# Mutating a nanobody against an Adhaeribacter phosphohistidine phosphatase

The surface this nanobody covered on the Adhaeribacter phosphohistidine phosphatase consisted mostly of loops and neighbouring helices, mixing aromatic and charged side chains. Nothing here was made or assayed, so all structures and binding effects are predictions.

Target: MRYHLFICRHAKAENPTFHQADYDRDLTEQGRLEASQAGEWLQQSGHKPDLIVCSSARRTLSTASIIANKINYYQRDILSIRELYDSTKTKLLHYLTKIDKNHSNVLLVGHNPGVSMLIATLCNTNRGNVPTGSVHHLWFEMEEWNQLEYTKTSGYETNIVAS

Starting nanobody: QVQLQESGGGLVQAGGSLRLSCAASGHTSNLNLMGWFRQAPGKEREFVGAITRTDGSTSYADSVKDRFTISRDNAKNTVYLEMNNLKPEDTAVYYCAANDLYYTGPSGPVSAQYWGQGTQVTVSS

Folding the sequences together gives this model.
Amino acid sequence: MRYHLFICRHAKAENPTFHQADYDRDLTEQGRLEASQAGEWLQQSGHKPDLIVCSSARRTLSTASIIANKINYYQRDILSIRELYDSTKTKLLHYLTKIDKNHSNVLLVGHNPGVSMLIATLCNTNRGNVPTGSVHHLWFEMEEWNQLEYTKTSGYETNIVAS
Amino acid sequence: QVQLQESGGGLVQAGGSLRLSCAASGHTSNLNLMGWFRQAPGKEREFVGAITRTDGSTSYADSVKDRFTISRDNAKNTVYLEMNNLKPEDTAVYYCAANDLYYTGPSGPVSAQYWGQGTQVTVSS
């Protein structure tokens, strides 16, 4: 059975300051455009996510919300998960393995370095740090998400323009 | 419970380069934002730049943009400030600063949870 995983690094966020909590940093105007373009790319893929999961940080939730709007995914169905904030690739992977098998098209919106390391691990190819707003589409031939760690990735594509 | 120790300060001629380091020790598992402030003689302490652990995002004061670069080694809990094309106006005591991941402090231009003791940078003409 084919499963589709979309991994997105949140779009461009406000610069950090010492008087604003990192959790509360939100997207810039440019970041909102990046998220909208990521949503358009995802819509054109023909693989509409049936589950959107994100870190609960403002910037990841805003990215997920903008993408959801573009693909006609209901906003209140977005899973905002506190444990995914500042998550390692190991924690991200562990979360993905517990997803119900009824969800065959999953979008994960997270943070670097965790998302870059997760992509590298799943693709068995180091692509370096991924840019903000990038979407990475991986697909797998497996029966359920708990097989993810042991299933060879069947394909990969991304909205990044190669230089 | 976090201690910040700066190093790498000194005397340098205008146009030269210098690299500052700040090592964090103690209960560092929750540190996120690390960065630098500076205070010139007779002036107020001012922001120089910062970098996050969570995504490597950076912020710089306009006066040092394109001349200074902040990087960090998360395994060593150390932040670096590479200062290039130094000017006499860059002469100051440079202070390392850091915040925990969820820290929310008072509003203001000089606000940080943890401070180092500072290192002197002197740029001669």

Numbering is sequential along each chain, not an antibody scheme. Each mutant was built on and compared with the reference, the best design up to that point.

## 1. Position 33

With phenylalanine in place of Leu33, the nanobody was predicted to bind much more weakly. This CDR1 leucine had rested against target Pro16, Thr17 and Phe18. The mutant could not be placed reliably, perhaps because a rigid ring needed more room.

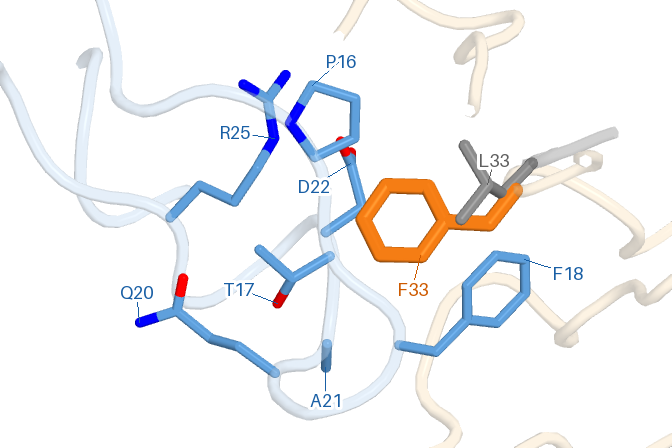
Phenylalanine in place of Leu33 near target Pro16, Thr17 and Phe18, with the old side chain gray, the new one orange and target residues blue. In every panel, a dashed line is a polar contact in that particular model; the text goes by what most predictions agree on, which may be fewer bonds.

## 2. Position 112

Methionine in place of Ala112 sent computed binding sharply down. The small CDR3 alanine had touched target Phe18. No dependable complex emerged, suggesting that the longer side chain crowded that ring.

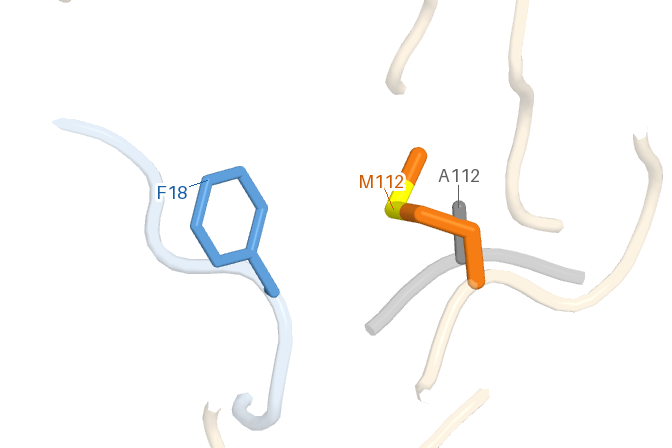
Methionine in place of Ala112, beside target Phe18.

## 3. Positions 52 and 108

Valine in place of Thr52, with aspartate in place of Gly108, raised computed binding. In CDR2, valine kept the contact with target Pro16, plausibly suiting its nonpolar ring, while position 108 still only grazed target His19. Binder Thr54 gained a hydrogen bond to target Asp86, although salt bridges from binder Arg53 to Asp86 and binder Asp55 to target Arg25 disappeared. Neither mutation could be credited alone; both entered the reference.

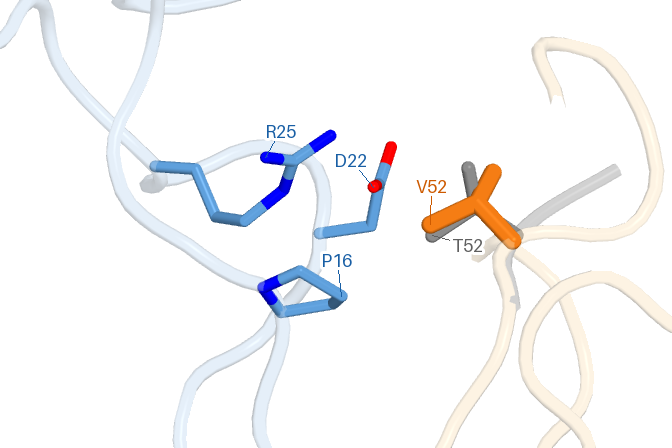
Valine in place of Thr52, near target Pro16, Asp22 and Arg25.

## 4. Positions 35, 58 and 109

Glutamate in place of Gly35, leucine in place of Thr58 and tyrosine in place of Pro109 gave much weaker predicted binding. The original residues had only skirted the target's Asn15–His19 stretch, and the mutant's placement was uncertain. A charge near target Phe18 was one possible cause.

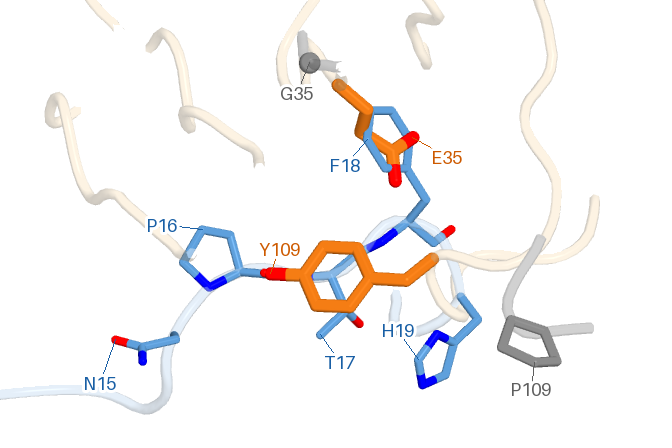
Tyrosine in place of Pro109 and glutamate in place of Gly35, overlaid on the reference pose near target Phe18 and His19.

## 5. Position 54

Isoleucine in place of Thr54 lowered computed binding. It lay against target Tyr85 and Asp86 but lacked threonine's hydroxyl for hydrogen bonding to Asp86. The salt bridges lost in mutant 3 returned, apparently without compensating in this background.

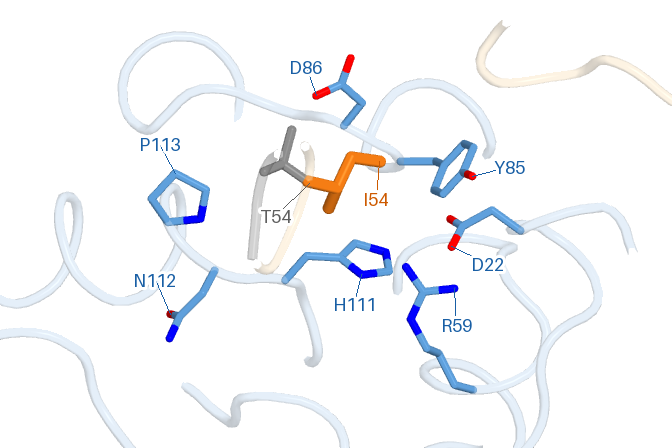
Isoleucine in place of Thr54, near target Tyr85 and Asp86.

## 6. Positions 101, 102 and 112

This mutant had isoleucine in place of Leu101, arginine in place of Tyr102 and glycine in place of Ala112, and was predicted to bind far more weakly. Leu101 and Tyr102 had leaned on target Tyr85, and Ala112 on target Phe18. No credible arrangement was found, possibly because both aromatic contacts were disturbed together.

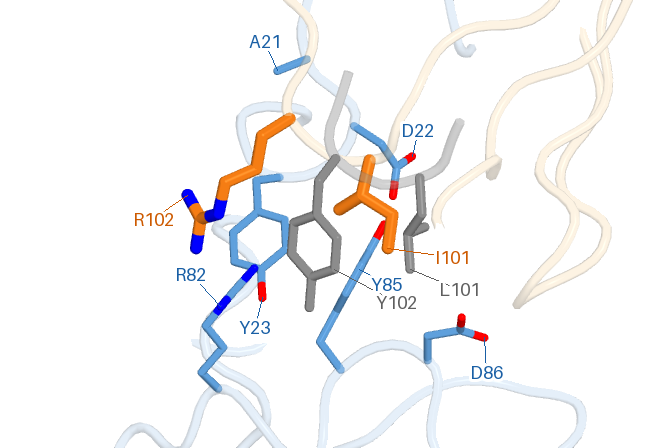
Isoleucine in place of Leu101 and arginine in place of Tyr102, near target Tyr23, Tyr85 and Asp86.

## 7. Positions 33, 102 and 103

Combining phenylalanine in place of Leu33, glutamine in place of Tyr102 and glutamate in place of Tyr103 drove computed binding far down. The complex could not be modelled reliably. Binder Phe33 had been damaging alone, so the cost of removing the tyrosines beside target Tyr85 and Ala21 remained unclear.

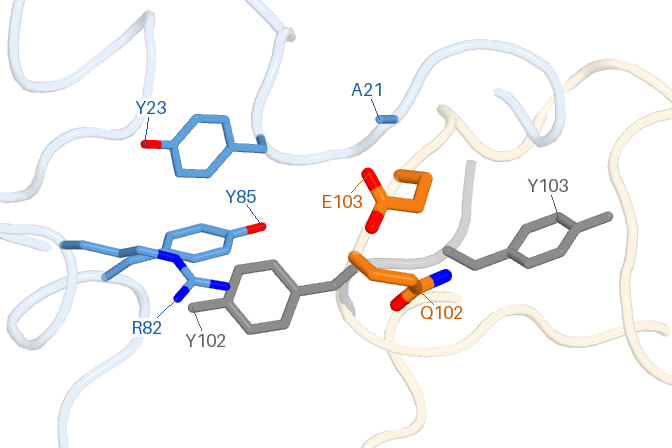
Glutamine in place of Tyr102 and glutamate in place of Tyr103, overlaid on the reference pose near target Ala21 and Tyr85.

## 8. Positions 54 and 104

With isoleucine in place of Thr54 and arginine in place of Thr104, predicted binding weakened. The CDR3 arginine reached target Ala21 and formed a salt bridge with target Asp24. Isoleucine touched target Tyr85 but gave up the hydrogen bond to Asp86, which may have outweighed that gain.

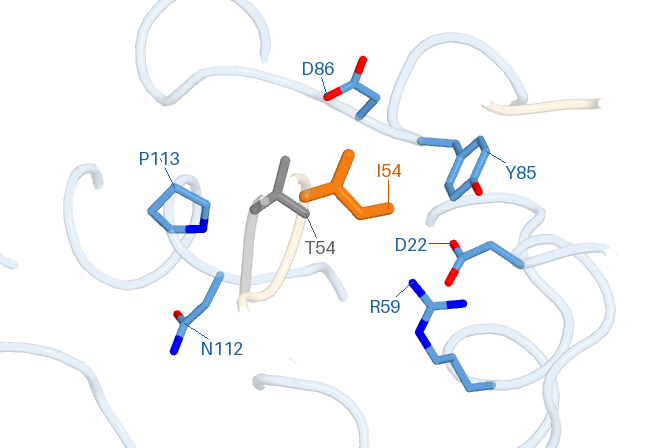
Isoleucine in place of Thr54, near target Tyr85, Asp86 and Asn112.

## 9. Positions 54 and 109

Computed binding went down with isoleucine in place of Thr54 and glycine in place of Pro109. The hydrogen bond to target Asp86 vanished again, as did the light touch on target His19. Salt bridges gained by binder Arg53 and Asp55 seemed insufficient to offset this.

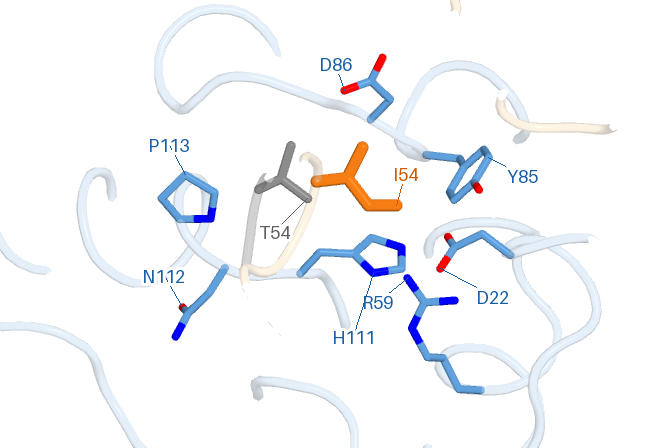
Isoleucine in place of Thr54, near target Tyr85, Asp86 and His111.

## 10. Positions 57 and 106

Aspartate in place of Ser57, with serine in place of Pro106, left computed binding about level. Aspartate stayed against target Pro16 and paired with target Arg9 and Arg25, while serine bonded backbone to backbone with target His19. Binder Arg53 replaced Thr54 as the polar partner of target Asp86. The new contacts brought no clear net benefit, and the reference stayed.

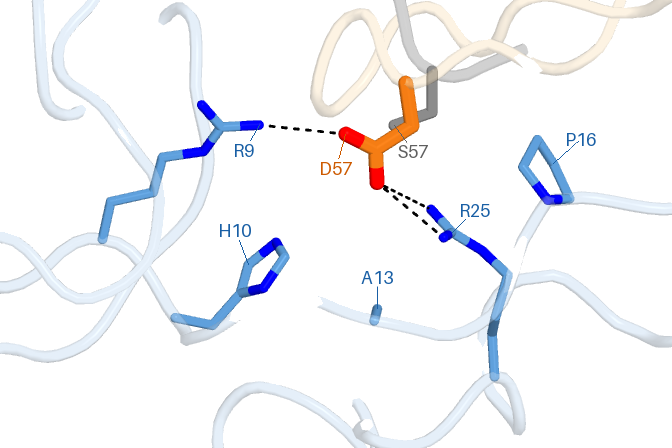
Aspartate in place of Ser57, near target Arg9, Pro16 and Arg25.

## 11. Positions 54 and 99

The mutant with isoleucine in place of Thr54 and glutamate in place of Asn99 was predicted to bind much more weakly. Asn99 had touched target Phe18 and hydrogen-bonded to its backbone; now no trustworthy complex formed. Since Ile54 alone had cost less, a charge beside that ring probably added to the damage.

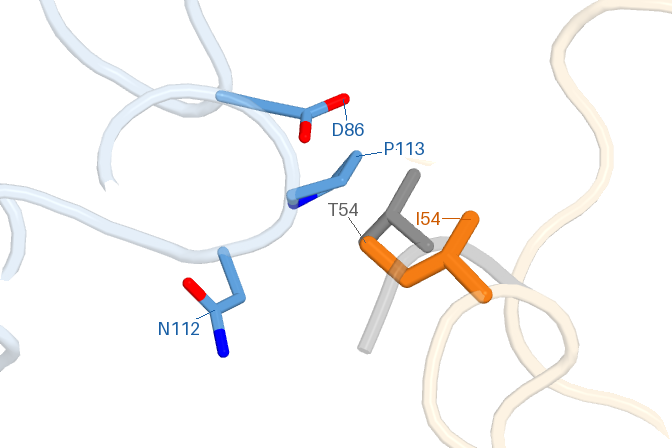
Isoleucine in place of Thr54, near target Asp86, Asn112 and Pro113.

## 12. Positions 106 and 109

Serine in place of Pro106 and glycine in place of Pro109 made little difference to predicted binding. Serine hydrogen-bonded to the backbone of target Phe18 while binder Asn99 stopped doing so, perhaps an even trade. Glycine stayed peripheral, and neither mutation was kept.

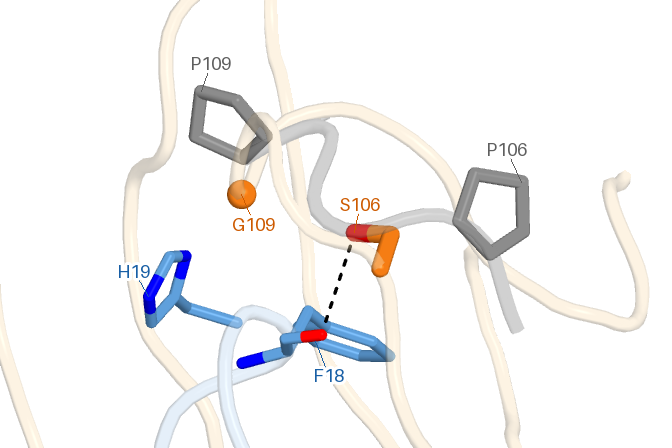
Serine in place of Pro106 and glycine in place of Pro109, near target Phe18 and His19.

## 13. Position 104

With only arginine in place of Thr104, the nanobody was predicted to bind more tightly. Threonine had merely brushed target Ala21; the long, positive arginine lay against it and reached the carboxylate of target Asp24. This became the reference, and it pointed to Ile54 as the liability in mutant 8.

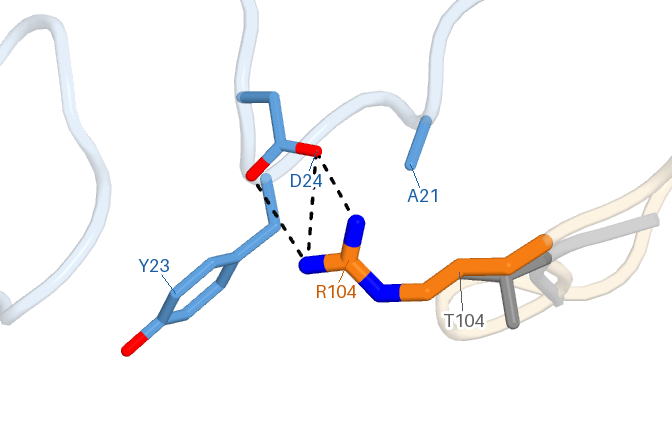
Arginine in place of Thr104, near target Ala21, Tyr23 and Asp24.

## 14. Positions 57 and 109

Threonine in place of Ser57, with glycine in place of Pro109, pushed computed binding up. Threonine retained the contact with target Pro16, and glycine's backbone hydrogen-bonded to target His19. Binder Leu101 and Ser111 gained backbone hydrogen bonds to target Tyr85 and Phe18, respectively, while binder Asn99 lost its bond to Phe18. CDR3 may have settled differently, though neither mutation was isolated. Both were carried forward.

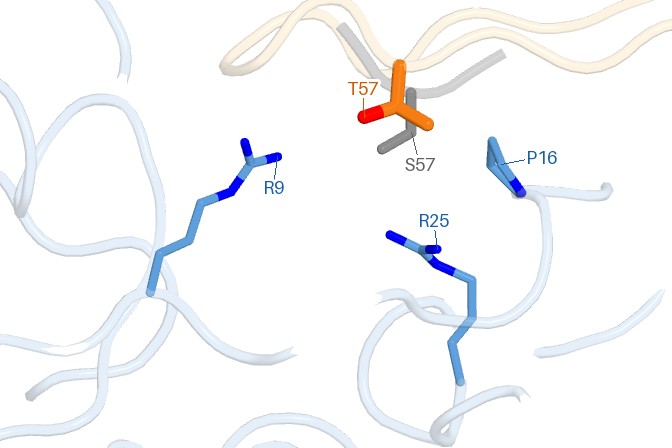
Threonine in place of Ser57, near target Arg9, Pro16 and Arg25.

## 15. Positions 54, 57 and 106

Isoleucine in place of Thr54, aspartate in place of Thr57 and serine in place of Pro106 together gave tighter predicted binding. Isoleucine nestled against target Tyr85, Asp86 and His111, aspartate formed salt bridges with target Arg9 and Arg25, and serine bonded to the backbone of target Phe18. Binder Arg53 paired with target Asp86 as the Thr54 hydrogen bond went, and binder Asp55 bonded to target His10.

All three entered the reference. Ile54 had previously accompanied losses, and Asp57 with Ser106 had been neutral, so the benefit seemed to depend on the combination or the updated background.

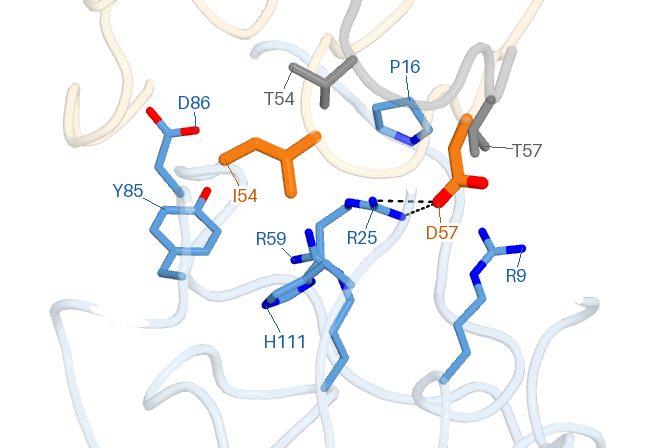
Isoleucine in place of Thr54 and aspartate in place of Thr57, near target Arg9, Arg25, Tyr85 and Asp86.

## 16. Position 50

Lysine in place of Ala50 cut computed binding steeply. The CDR2 alanine had sat just at the edge of target Pro16 and Phe18. The mutant found no reliable fit, suggesting that a long, charged chain did not suit this nonpolar spot.

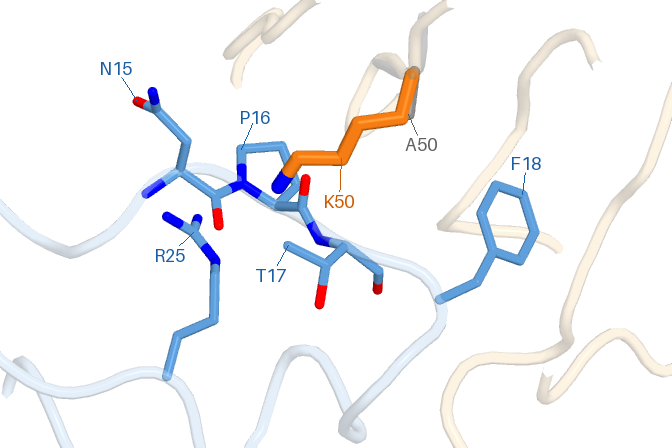
Lysine in place of Ala50, overlaid on the reference pose near target Pro16 and Phe18.

## 17. Positions 34, 59 and 97

With tyrosine in place of Met34, threonine in place of Ser59 and methionine in place of Ala97, predicted binding was far weaker. Tyrosine made no lasting target contact. Threonine stayed against target Asn15 and Pro16 but lost serine's hydrogen bond to the Pro16 backbone, and binder Asp55 lost its salt bridge to target Arg9. Methionine still touched target Phe18, possibly crowding it, but the blame could not be apportioned.

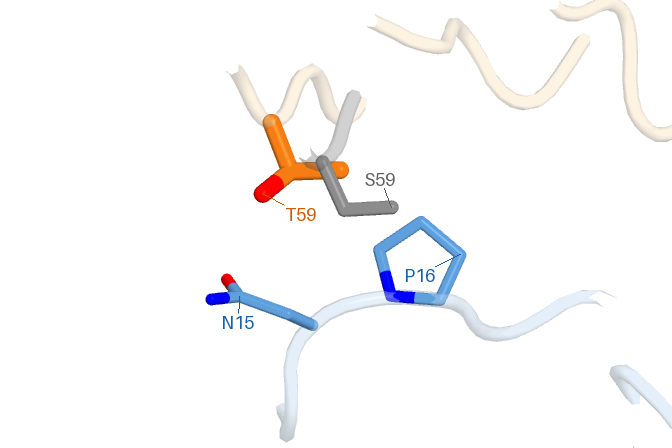
Threonine in place of Ser59, near target Asn15 and Pro16.

## 18. Positions 103 and 104

Asparagine in place of Tyr103 and histidine in place of Arg104 left predicted binding essentially unchanged. Position 103 remained marginal. Histidine kept the backbone hydrogen bond to target Ala21 but lost the salt bridge to target Asp24, so that bridge appeared dispensable here. The reference was retained.

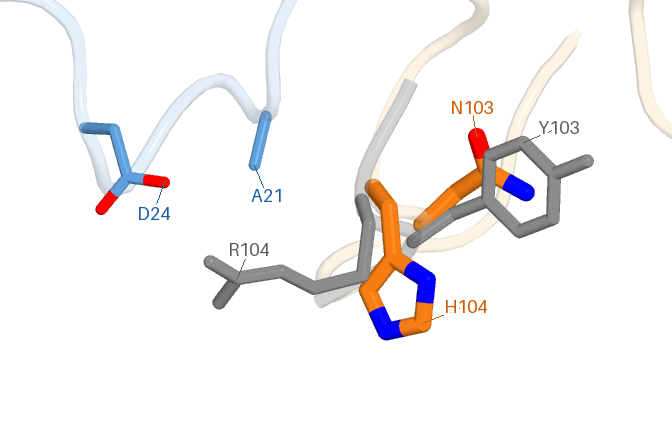
Histidine in place of Arg104 and asparagine in place of Tyr103, near target Ala21 and Asp24.

## The resulting design

Mutant 15 was the best overall, with a confidently modelled interface and much tighter predicted binding than the start. It carried Val52, Ile54, Asp57, Arg104, Ser106, Asp108 and Gly109.

Its sequence: QVQLQESGGGLVQAGGSLRLSCAASGHTSNLNLMGWFRQAPGKEREFVGAIVRIDGDTSYADSVKDRFTISRDNAKNTVYLEMNNLKPEDTAVYYCAANDLYYRGSSDGVSAQYWGQGTQVTVSS

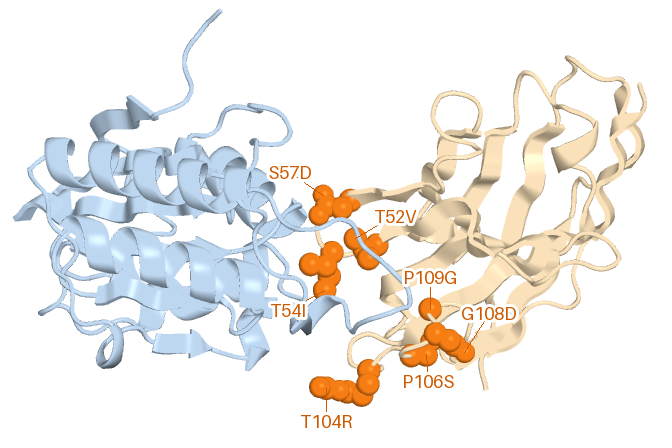
The final complex, with the target pale blue, the binder pale orange and side chains differing from the start as orange spheres.

## What this target wants from a binder

The predictions favored a snug, uncharged cradle for target Phe18, formed by binder Leu33, Phe37, Phe47, Ala97, Asn99 and Ala112. Beside it, binder Val52 and Ser59 met target Pro16, while binder Leu101 and Tyr102 gave target Tyr85 nonpolar and aromatic partners.

Charges were accommodated where the target offered their opposites: binder Asp55 and Asp57 at target Arg9, Arg25 and Arg59, binder Arg53 at target Asp86, and binder Arg104 at target Asp24, though histidine also served at 104 alongside Asn103. Position 54 favored threonine's hydroxyl in the earlier backgrounds, and isoleucine only in the design that also had Asp57 and Ser106.

What the predictions most clearly disfavored was added bulk or charge around target Phe18: phenylalanine at binder position 33, lysine at 50 and methionine at 112 each sharply reduced computed binding on its own.